The target is a DUF3343 domain-containing protein from Oscillospiraceae, and the chain shown here may be only one domain of it. The binder is a nanobody, a single antibody domain that usually meets its target through three variable loops, CDR1, CDR2 and CDR3. Residues are numbered sequentially along each chain, not by an antibody scheme.

Target sequence: MNTTAVSMPSVTLAIKAKRMFNEQGFTCTVKRAANVSENGCTHMIVVNGAPEIVIAFLDKYNIAYGKLLGGAMPQ

Starting nanobody: EVQLVESGGGLVQPGGSLRLSCVGSGRSLSTLTLGWYRQAPGQEPEFLARIFLDGDAIYADSVKGRFTISRDLAKSTVYLQMDYLKPEDTAVYYCNAFNARFGVDAWGQGTQVTVSS

Structure prediction before any mutation:
């Protein structure tokens, strides 16, 4: 299972995402971004899951996010 | 320890339907997210569908509207209903059970689906 990083617009959204991912059996951690990105994201989440699953989850639960920062299909 | 066994694969004509089953043992499926993947020879595995602990599901764009994931927790079984099958759906189909909090990332042995006229 791949690890996926996604930038988040706020710590509040990052914590919400962490809680919801953890409730569904994923490991999700919140980290402060080393640099504030041009889209204003100050935090990121790192999720133990493939990028398409992570993005689909965020979309389904209406959690706003910035950019997909990395990840690949799991095998 | 979670073990998964897929079944229900086979040869089907284009436009046909097939339902795959994946029976789990060792832990209740109610505590696991459950997914389906497929892999054709020489290709990377492709995510298809996943059902979460709350029963909600997500689908890959390539199969939305044609494939449906469901589960019967009493029978410890997750299903993939595949409709309007195309030759491009030919692959080995795998189920996955996952929950990082329990250290579970289990895969079945796969079941072959062949769509050919």
């Amino acid at each position: 299972m791949n690890t996926t990083a996604v930038s988040m617009p706020s710590v509040t959204l990052a914590i919400k995402a962490k809680r919801m991912f953890n409730e569904q059996g994923f490991t999700c951690t919140v980290k402060r971004a080393a640099n504030v990105s041009e889209n204003g994201c100050t935090h990121m989440i790192v999720v133990n899951g493939a990028p398409e699953i992570v993005i689909a989850f965020l979309d389904k639960y209406n959690i706003a996010y910035g950019k997909l920062l990395g990840g690949a299909m799991p095998q | 320890e979670v073990q998964l066994v897929e079944s229900g694969g086979g040869l089907v004509q284009p436009g046909g339907s097939l339902r795959l089953s994946c029976v789990g043992s060792g832990r209740s499926l109610s505590t696991l997210t459950l997914g389906w993947y497929r892999q054709a020879p020489g290709q990377e595995p492709e995510f298809l569908a996943r059902i979460f602990l709350d029963g909600d599901a997500i689908y890959a764009d390539s199969v939305k509207g044609r494939f449906t994931i469901s589960r019967d927790l009493a029978k410890s079984t997750v299903y993939l209903q595949m409709d309007y099958l195309k030759p491009e759906d030919t692959a080995v189909y795998y189920c996955n059970a996952f929950n990082a909090r329990f250290g579970v990332d289990a895969w079945g042995q796969g079941t072959q689906v062949t769509v050919s006229s």

How does the starting design sit on the target? The structure model cannot place it with any confidence, so there are no trustworthy starting contacts to describe. Everything that follows is computed, not measured: the structures are predictions, and each binding change reflects how a structure prediction model scores that variant's interface. Each mutant is built on the current lead, meaning the best design so far, and its changes are kept only if it is predicted to do better.

## Mutant 1: T33A

It is through T33A that the binder is modified, and its predicted affinity for the target rises. Position 33 is in CDR1. With the starting design so poorly placed, there is no reliable "before" for Thr33. Afterwards, the binder's Ala33 makes only marginal contact with the target's Gln24 and Phe26. Alanine is smaller and less polar than threonine, which may suit a spot beside an aromatic ring, but such slight contacts don't fully explain the gain. T33A is carried forward.

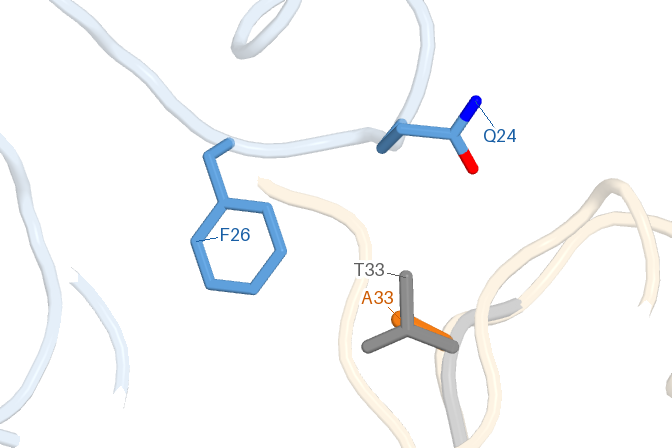
Close-up of T33A beside the target's Gln24 and Phe26, with the old side chain in gray, the new one in orange and the target's residues in blue. Dashes in these pictures mark polar contacts in a single prediction; the text follows the consensus of the predictions, so the two can differ.

## Mutant 2: F98H

Think of F98H as a downgrade to predicted binding. In the current lead, the binder's Phe98, in CDR3, rests against the target's Met1 and Phe26, a greasy contact between nonpolar side chains. With His98 the model no longer settles on a reliable placement, so no new contacts can be read. Histidine is also aromatic, but it is smaller and more polar, and in this background that may weaken the greasy contact. The current lead keeps Phe98.

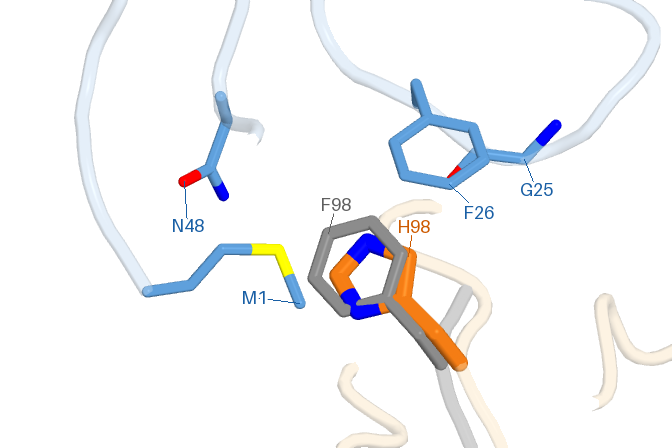
Close-up of F98H, with the target's Met1, Gly25, Phe26 and Asn48 drawn.

## Mutant 3: L53F/D54F

When L53F/D54F is modeled, the complex with the target is predicted to be destabilized. Both positions are in CDR2. In the current lead, the backbone of Leu53 hydrogen-bonds to the target's Gln24 and its side chain lies against the same residue, while Asp54 hydrogen-bonds to the target's Tyr61. With two phenylalanines the pose is lost. Phenylalanine's side chain cannot form a hydrogen bond like the one Asp54 makes, which is a plausible part of the problem, but the two changes came together and their shares can't be separated. Neither is kept.

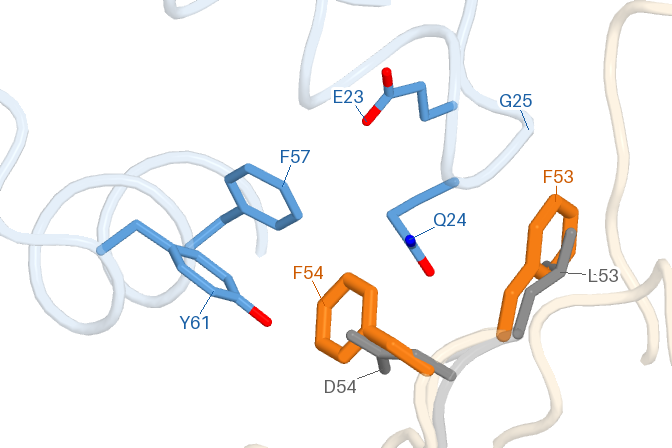
Close-up of L53F/D54F, with the target's Glu23, Gln24, Gly25, Phe57 and Tyr61 drawn.

## Mutant 4: D105F

It is through D105F that the binder is modified, and its predicted affinity for the target falls sharply. Asp105 is near the end of CDR3, and in the current lead it only grazes the target's Met1. Phe105 leaves the model without a dependable pose. So large a drop from so small a contact is not explained by the interface. Swapping a small charged residue for a large greasy one may upset the loop itself, though the contacts can't show that. Asp105 stays.

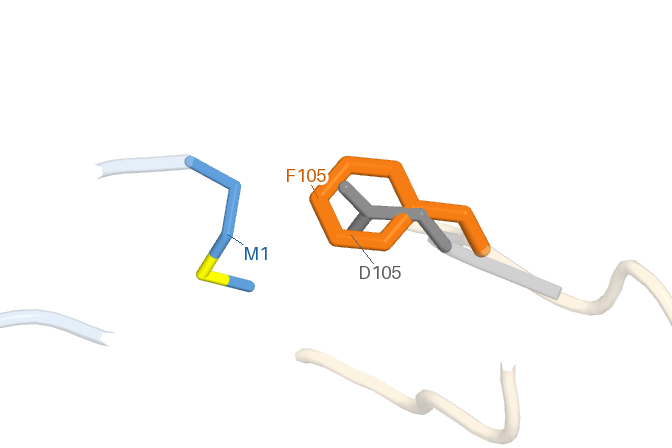
Close-up of D105F, laid onto the earlier design's pose, with the target's Met1 drawn.

## Mutant 5: D54N

Think of D54N as an upgrade to predicted binding. The binder's Asp54 hydrogen-bonds to the target's Tyr61, and Asn54 keeps that bond. It also adds a backbone hydrogen bond to the target's Gln24 and lies against that residue. Nearby, the binder's Asp56 now sits against Tyr61 as well. Asparagine is close to aspartate in size and still polar, but it has no charge, which may let this part of CDR2 settle more comfortably on the uncharged Gln24 and Tyr61. D54N joins the current lead.

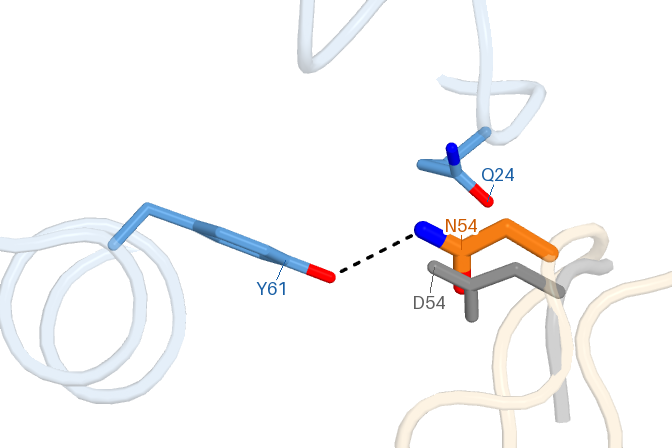
Close-up of D54N, with the target's Gln24 and Tyr61 drawn.

## Mutant 6: F52L

When F52L is modeled, the complex with the target is predicted to be stabilized. The binder's Phe52, in CDR2, nestles among the target's Gln24, Phe26, Ile53 and Phe57. Leu52 keeps three of those neighbors, gives up Ile53 and gains Tyr61. The binder's Arg50 and Ile58 also lose their contact with Ile53. The gain therefore doesn't come from simply touching more of the target. Leucine is greasy like phenylalanine but less bulky, so it may fit this crowded spot better. F52L is carried forward.

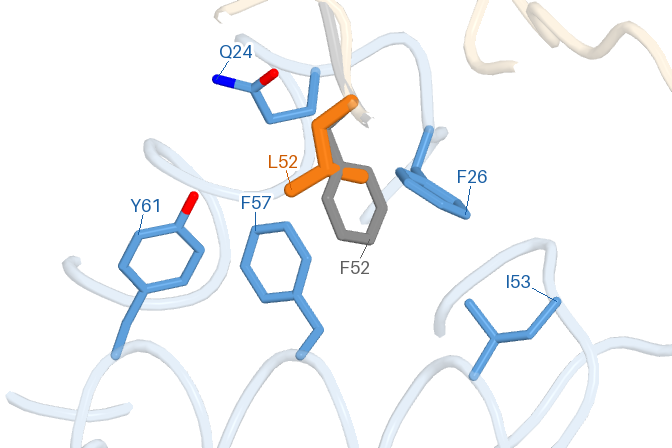
Close-up of F52L, with the target's Gln24, Phe26, Ile53, Phe57 and Tyr61 drawn.

## Mutant 7: L52V/R101S

It is through L52V/R101S that the binder is modified, and its predicted affinity for the target falls steeply. In the current lead, Leu52 is in contact with the target's Gln24, Phe26, Phe57 and Tyr61, while Arg101, in CDR3, lightly brushes Asn22, Gly25 and Phe26. The double mutant has no pose worth reading. Both replacements are shorter than the side chains they replace, so lost reach is a reasonable suspect, but the pair doesn't reveal which change does more harm. Leu52 and Arg101 remain.

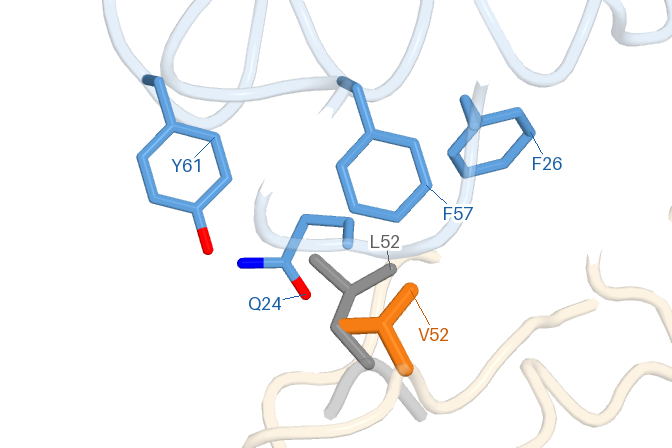
Close-up of L52V, with the target's Gln24, Phe26, Phe57 and Tyr61 drawn.

## Mutant 8: L53P/F98L

Think of L53P/F98L as a severe downgrade to predicted binding. The current lead uses the backbone of Leu53 to hydrogen-bond to the target's Gln24, and uses Phe98 to cover the target's Met1 and Phe26. With both changes in place, the model can't position the binder reliably. Proline stiffens the backbone, a likely handicap where the backbone itself makes a contact. Still, F98L could be contributing, and this mutant alone can't divide the blame. Both changes are dropped.

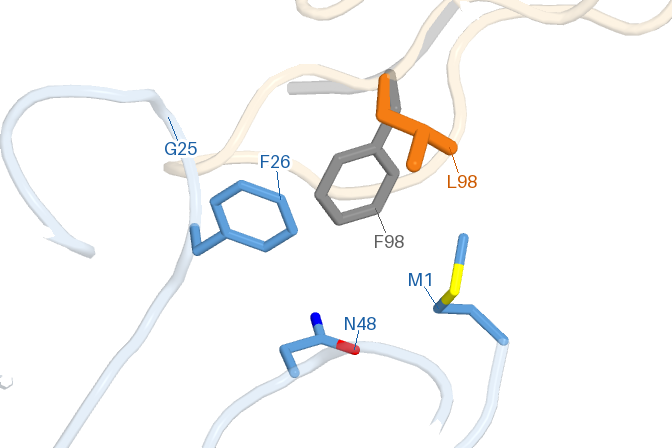
Close-up of F98L, laid onto the earlier design's pose, with the target's Met1, Gly25, Phe26 and Asn48 drawn.

## Mutant 9: I58Y

When I58Y is modeled, the complex with the target is predicted to be strongly destabilized. The binder's Ile58, at the end of CDR2, sits against the target's Ala56 and the side chain of Lys60. With Tyr58 the confident placement disappears. Tyrosine is much bulkier than isoleucine, so the likeliest reading is that there isn't room for it here. Ile58 stays in the current lead.

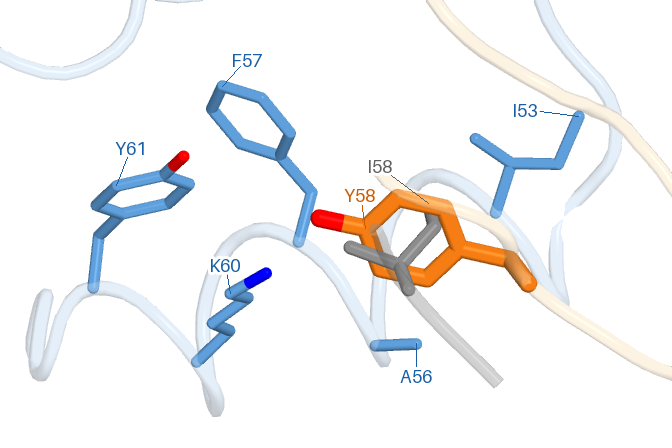
Close-up of I58Y, with the target's Ile53, Ala56, Phe57, Lys60 and Tyr61 drawn.

## Mutant 10: F98L

It is through F98L alone that the binder is modified, and its predicted affinity for the target falls. Phe98 touches both Met1 and Phe26 of the target, whereas Leu98 touches only Phe26. Leucine is greasy too, but it is smaller and has no aromatic ring, which may be why it covers less. This mutant also sheds light on L53P/F98L, tried on the same lead: F98L by itself costs less than the pair, so L53P probably adds harm of its own. Phe98 is retained.

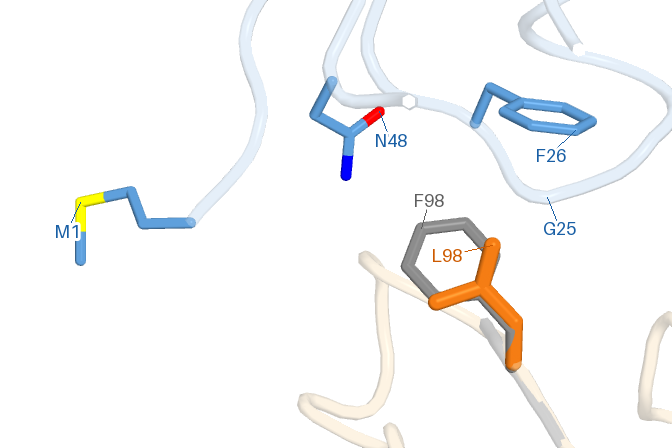
Close-up of F98L, with the target's Met1, Gly25, Phe26 and Asn48 drawn.

## Mutant 11: L52H

Think of L52H as a major downgrade to predicted binding. Leu52 lies among the target's Gln24, Phe26, Phe57 and Tyr61, and with His52 the model loses its grip on the pose. Histidine is polar where leucine is greasy, so it is probably a poor match for surroundings that include two phenylalanines. The current lead keeps Leu52.

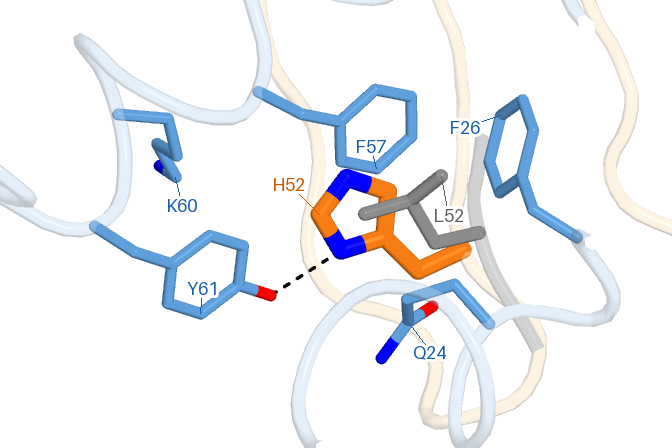
Close-up of L52H, with the target's Gln24, Phe26, Phe57, Lys60 and Tyr61 drawn.

## Mutant 12: R50L/A100S

When R50L/A100S is modeled, the complex with the target is predicted to be stabilized. In CDR2, Leu50 makes the same faint contacts with the target's Phe26 and Ile53 that Arg50 made. CDR3 changes more. Ala100 shares a backbone-to-backbone hydrogen bond with the target's Gly25 and touches Phe26. Ser100 keeps the bond, trades Phe26 for Met1, and uses its side chain to hydrogen-bond to Thr27 and to the backbone of Gly25, Thr27 and Asn48. Its own backbone also bonds to Thr27, and the binder's Arg101 now meets Phe26 and Thr27. Serine's small polar group offers bonds that alanine's side chain can't, but R50L may share the credit. Both changes are carried forward.

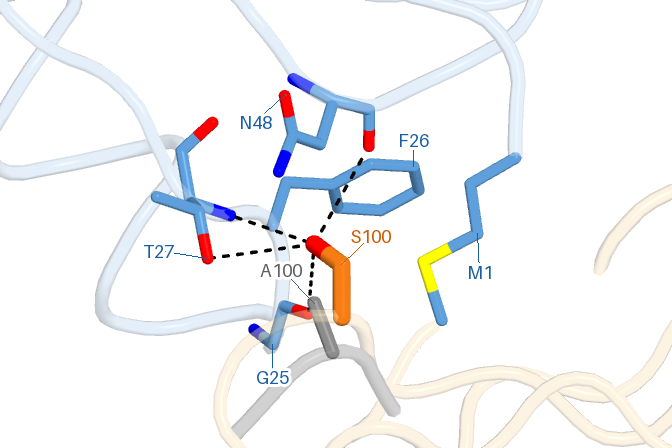
Close-up of A100S, with the target's Met1, Gly25, Phe26, Thr27 and Asn48 drawn.

## Mutant 13: F98H

It is through F98H, now in a new background, that the binder is modified, and its predicted affinity for the target holds roughly steady. This time His98 keeps Phe98's contacts with the target's Met1 and Phe26. Around it, the binder's Ala33 and Leu50 move against Phe26 and Ser100 reaches Asn48, while Arg101 loses Thr27. Histidine's flat ring may stand in for phenylalanine's when the rest of the loop is well held, which would fit its poorer showing in the earlier lead. With no clear gain, the current lead keeps Phe98.

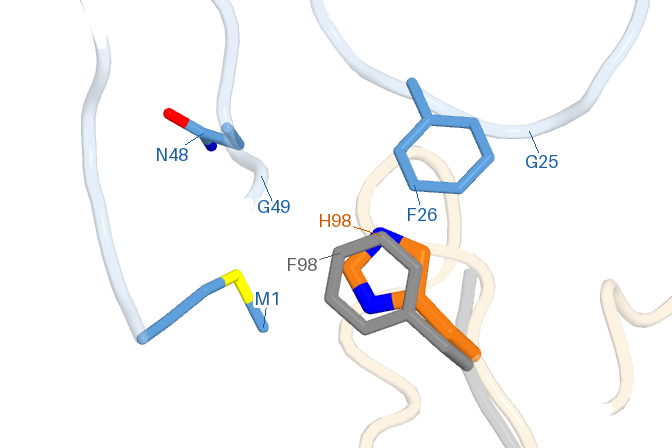
Close-up of F98H, with the target's Met1, Gly25, Phe26, Asn48 and Gly49 drawn.

## Mutant 14: I58A

Think of I58A as a steep downgrade to predicted binding. In the current lead, Ile58 is in contact with the target's Ala56, Phe57 and Lys60. Ala58 retains only a faint touch on Ala56. Elsewhere, the binder's Ala33 gains Phe26 and Arg101 loses Thr27. Alanine is probably too small to fill the space. Since the much larger tyrosine also does badly here, a middle-sized greasy side chain looks like the better match. Ile58 stays.

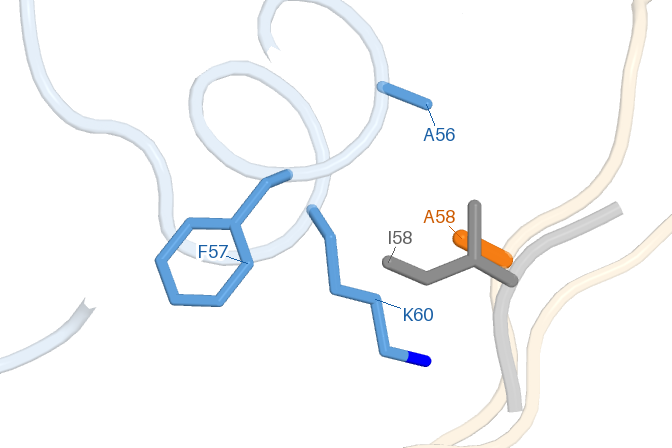
Close-up of I58A, with the target's Ala56, Phe57 and Lys60 drawn.

## Mutant 15: L53I/S100L

When L53I/S100L is modeled, the complex with the target is predicted to be stabilized. Ile53 reproduces Leu53's contacts with the target's Gln24, including the backbone hydrogen bond. Leu100 keeps the backbone pairing with Gly25 and rests on Asn48, but gives up Met1 and every hydrogen bond that Ser100 made to Thr27 and through its side chain. Phe98 gains Gly25, and Arg101's side chain now bonds to the side chain of Asn22 instead of its backbone. Fewer hydrogen bonds alongside a better prediction is a puzzle that the contacts don't resolve. Leucine's greasy bulk may compensate, but the credit is shared with L53I. Both changes enter the current lead.

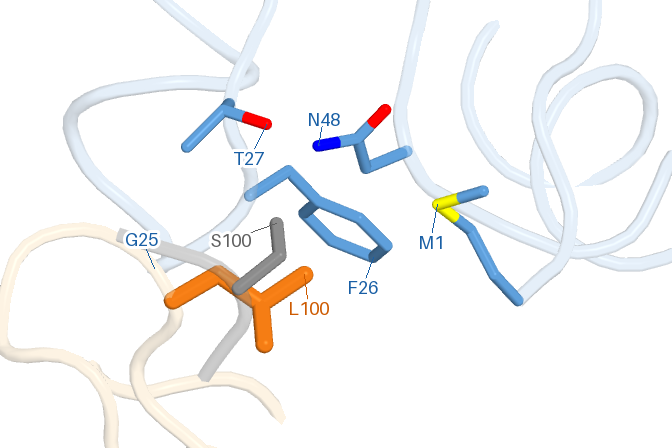
Close-up of S100L, with the target's Met1, Gly25, Phe26, Thr27 and Asn48 drawn.

## Mutant 16: N99I

It is through N99I that the binder is modified, and its predicted affinity for the target falls. Asn99 and Ile99 both lie against the target's Gly25, so the direct contact survives. The loss shows up next door, where the binder's Arg101 gives up its hydrogen bond to Asn22 and its contacts with Asn22 and Gly25. Replacing a polar residue with a greasy, branched one may disturb how this stretch of CDR3 sits. Asn99 is kept.

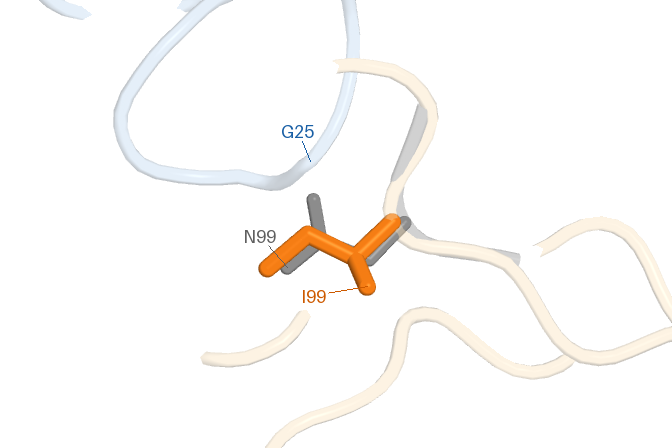
Close-up of N99I, with the target's Gly25 drawn.

## The final design

The best design overall is the L53I/S100L mutant. Relative to the start it carries T33A, R50L, F52L, L53I, D54N and A100L, and it is predicted to bind far better, with a confidently modeled interface.

Final nanobody: EVQLVESGGGLVQPGGSLRLSCVGSGRSLSTLALGWYRQAPGQEPEFLALILINGDAIYADSVKGRFTISRDLAKSTVYLQMDYLKPEDTAVYYCNAFNLRFGVDAWGQGTQVTVSS

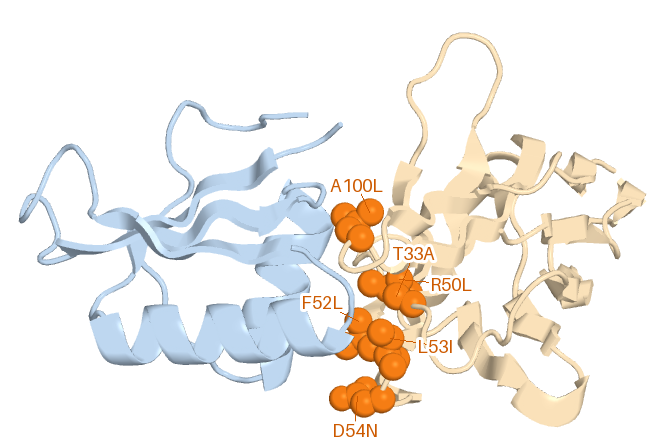
The whole final complex, with the target in pale blue, the binder in pale orange and the side chains that differ from the start shown as orange spheres.

## What this target wants from a binder

The predictions favor a CDR2 that lies along the target's Gln24 and its helix from Glu52 to Tyr61. Position 52 calls for a greasy side chain of leucine's size: phenylalanine is workable but weaker, histidine fares badly, and valine is doubtful because it was tried only alongside R101S. Position 58 favors isoleucine, with both alanine and tyrosine much worse. Position 54 favors a polar side chain that can bond to Tyr61, and uncharged asparagine does better than aspartate. At 53, leucine and isoleucine both keep the backbone bond to Gln24, while proline is best avoided. Asp56 also bonds to Tyr61, and Phe47, from the framework, adds contact with Glu52 and Ile53, though neither was varied.

CDR3 covers the stretch from Asn22 to Phe26, along with Asn48. Position 98 favors an aromatic side chain: phenylalanine is the safest choice, histidine depends on the background, and leucine is weaker. Position 100 pairs with Gly25 through its backbone and accepts serine or leucine, though each arrived with a partner change. Asn99 is better left polar than made isoleucine, and Arg101 appears useful through Asn22, though its own test was a paired one. Asp105 is best left alone, even though its contacts don't say why.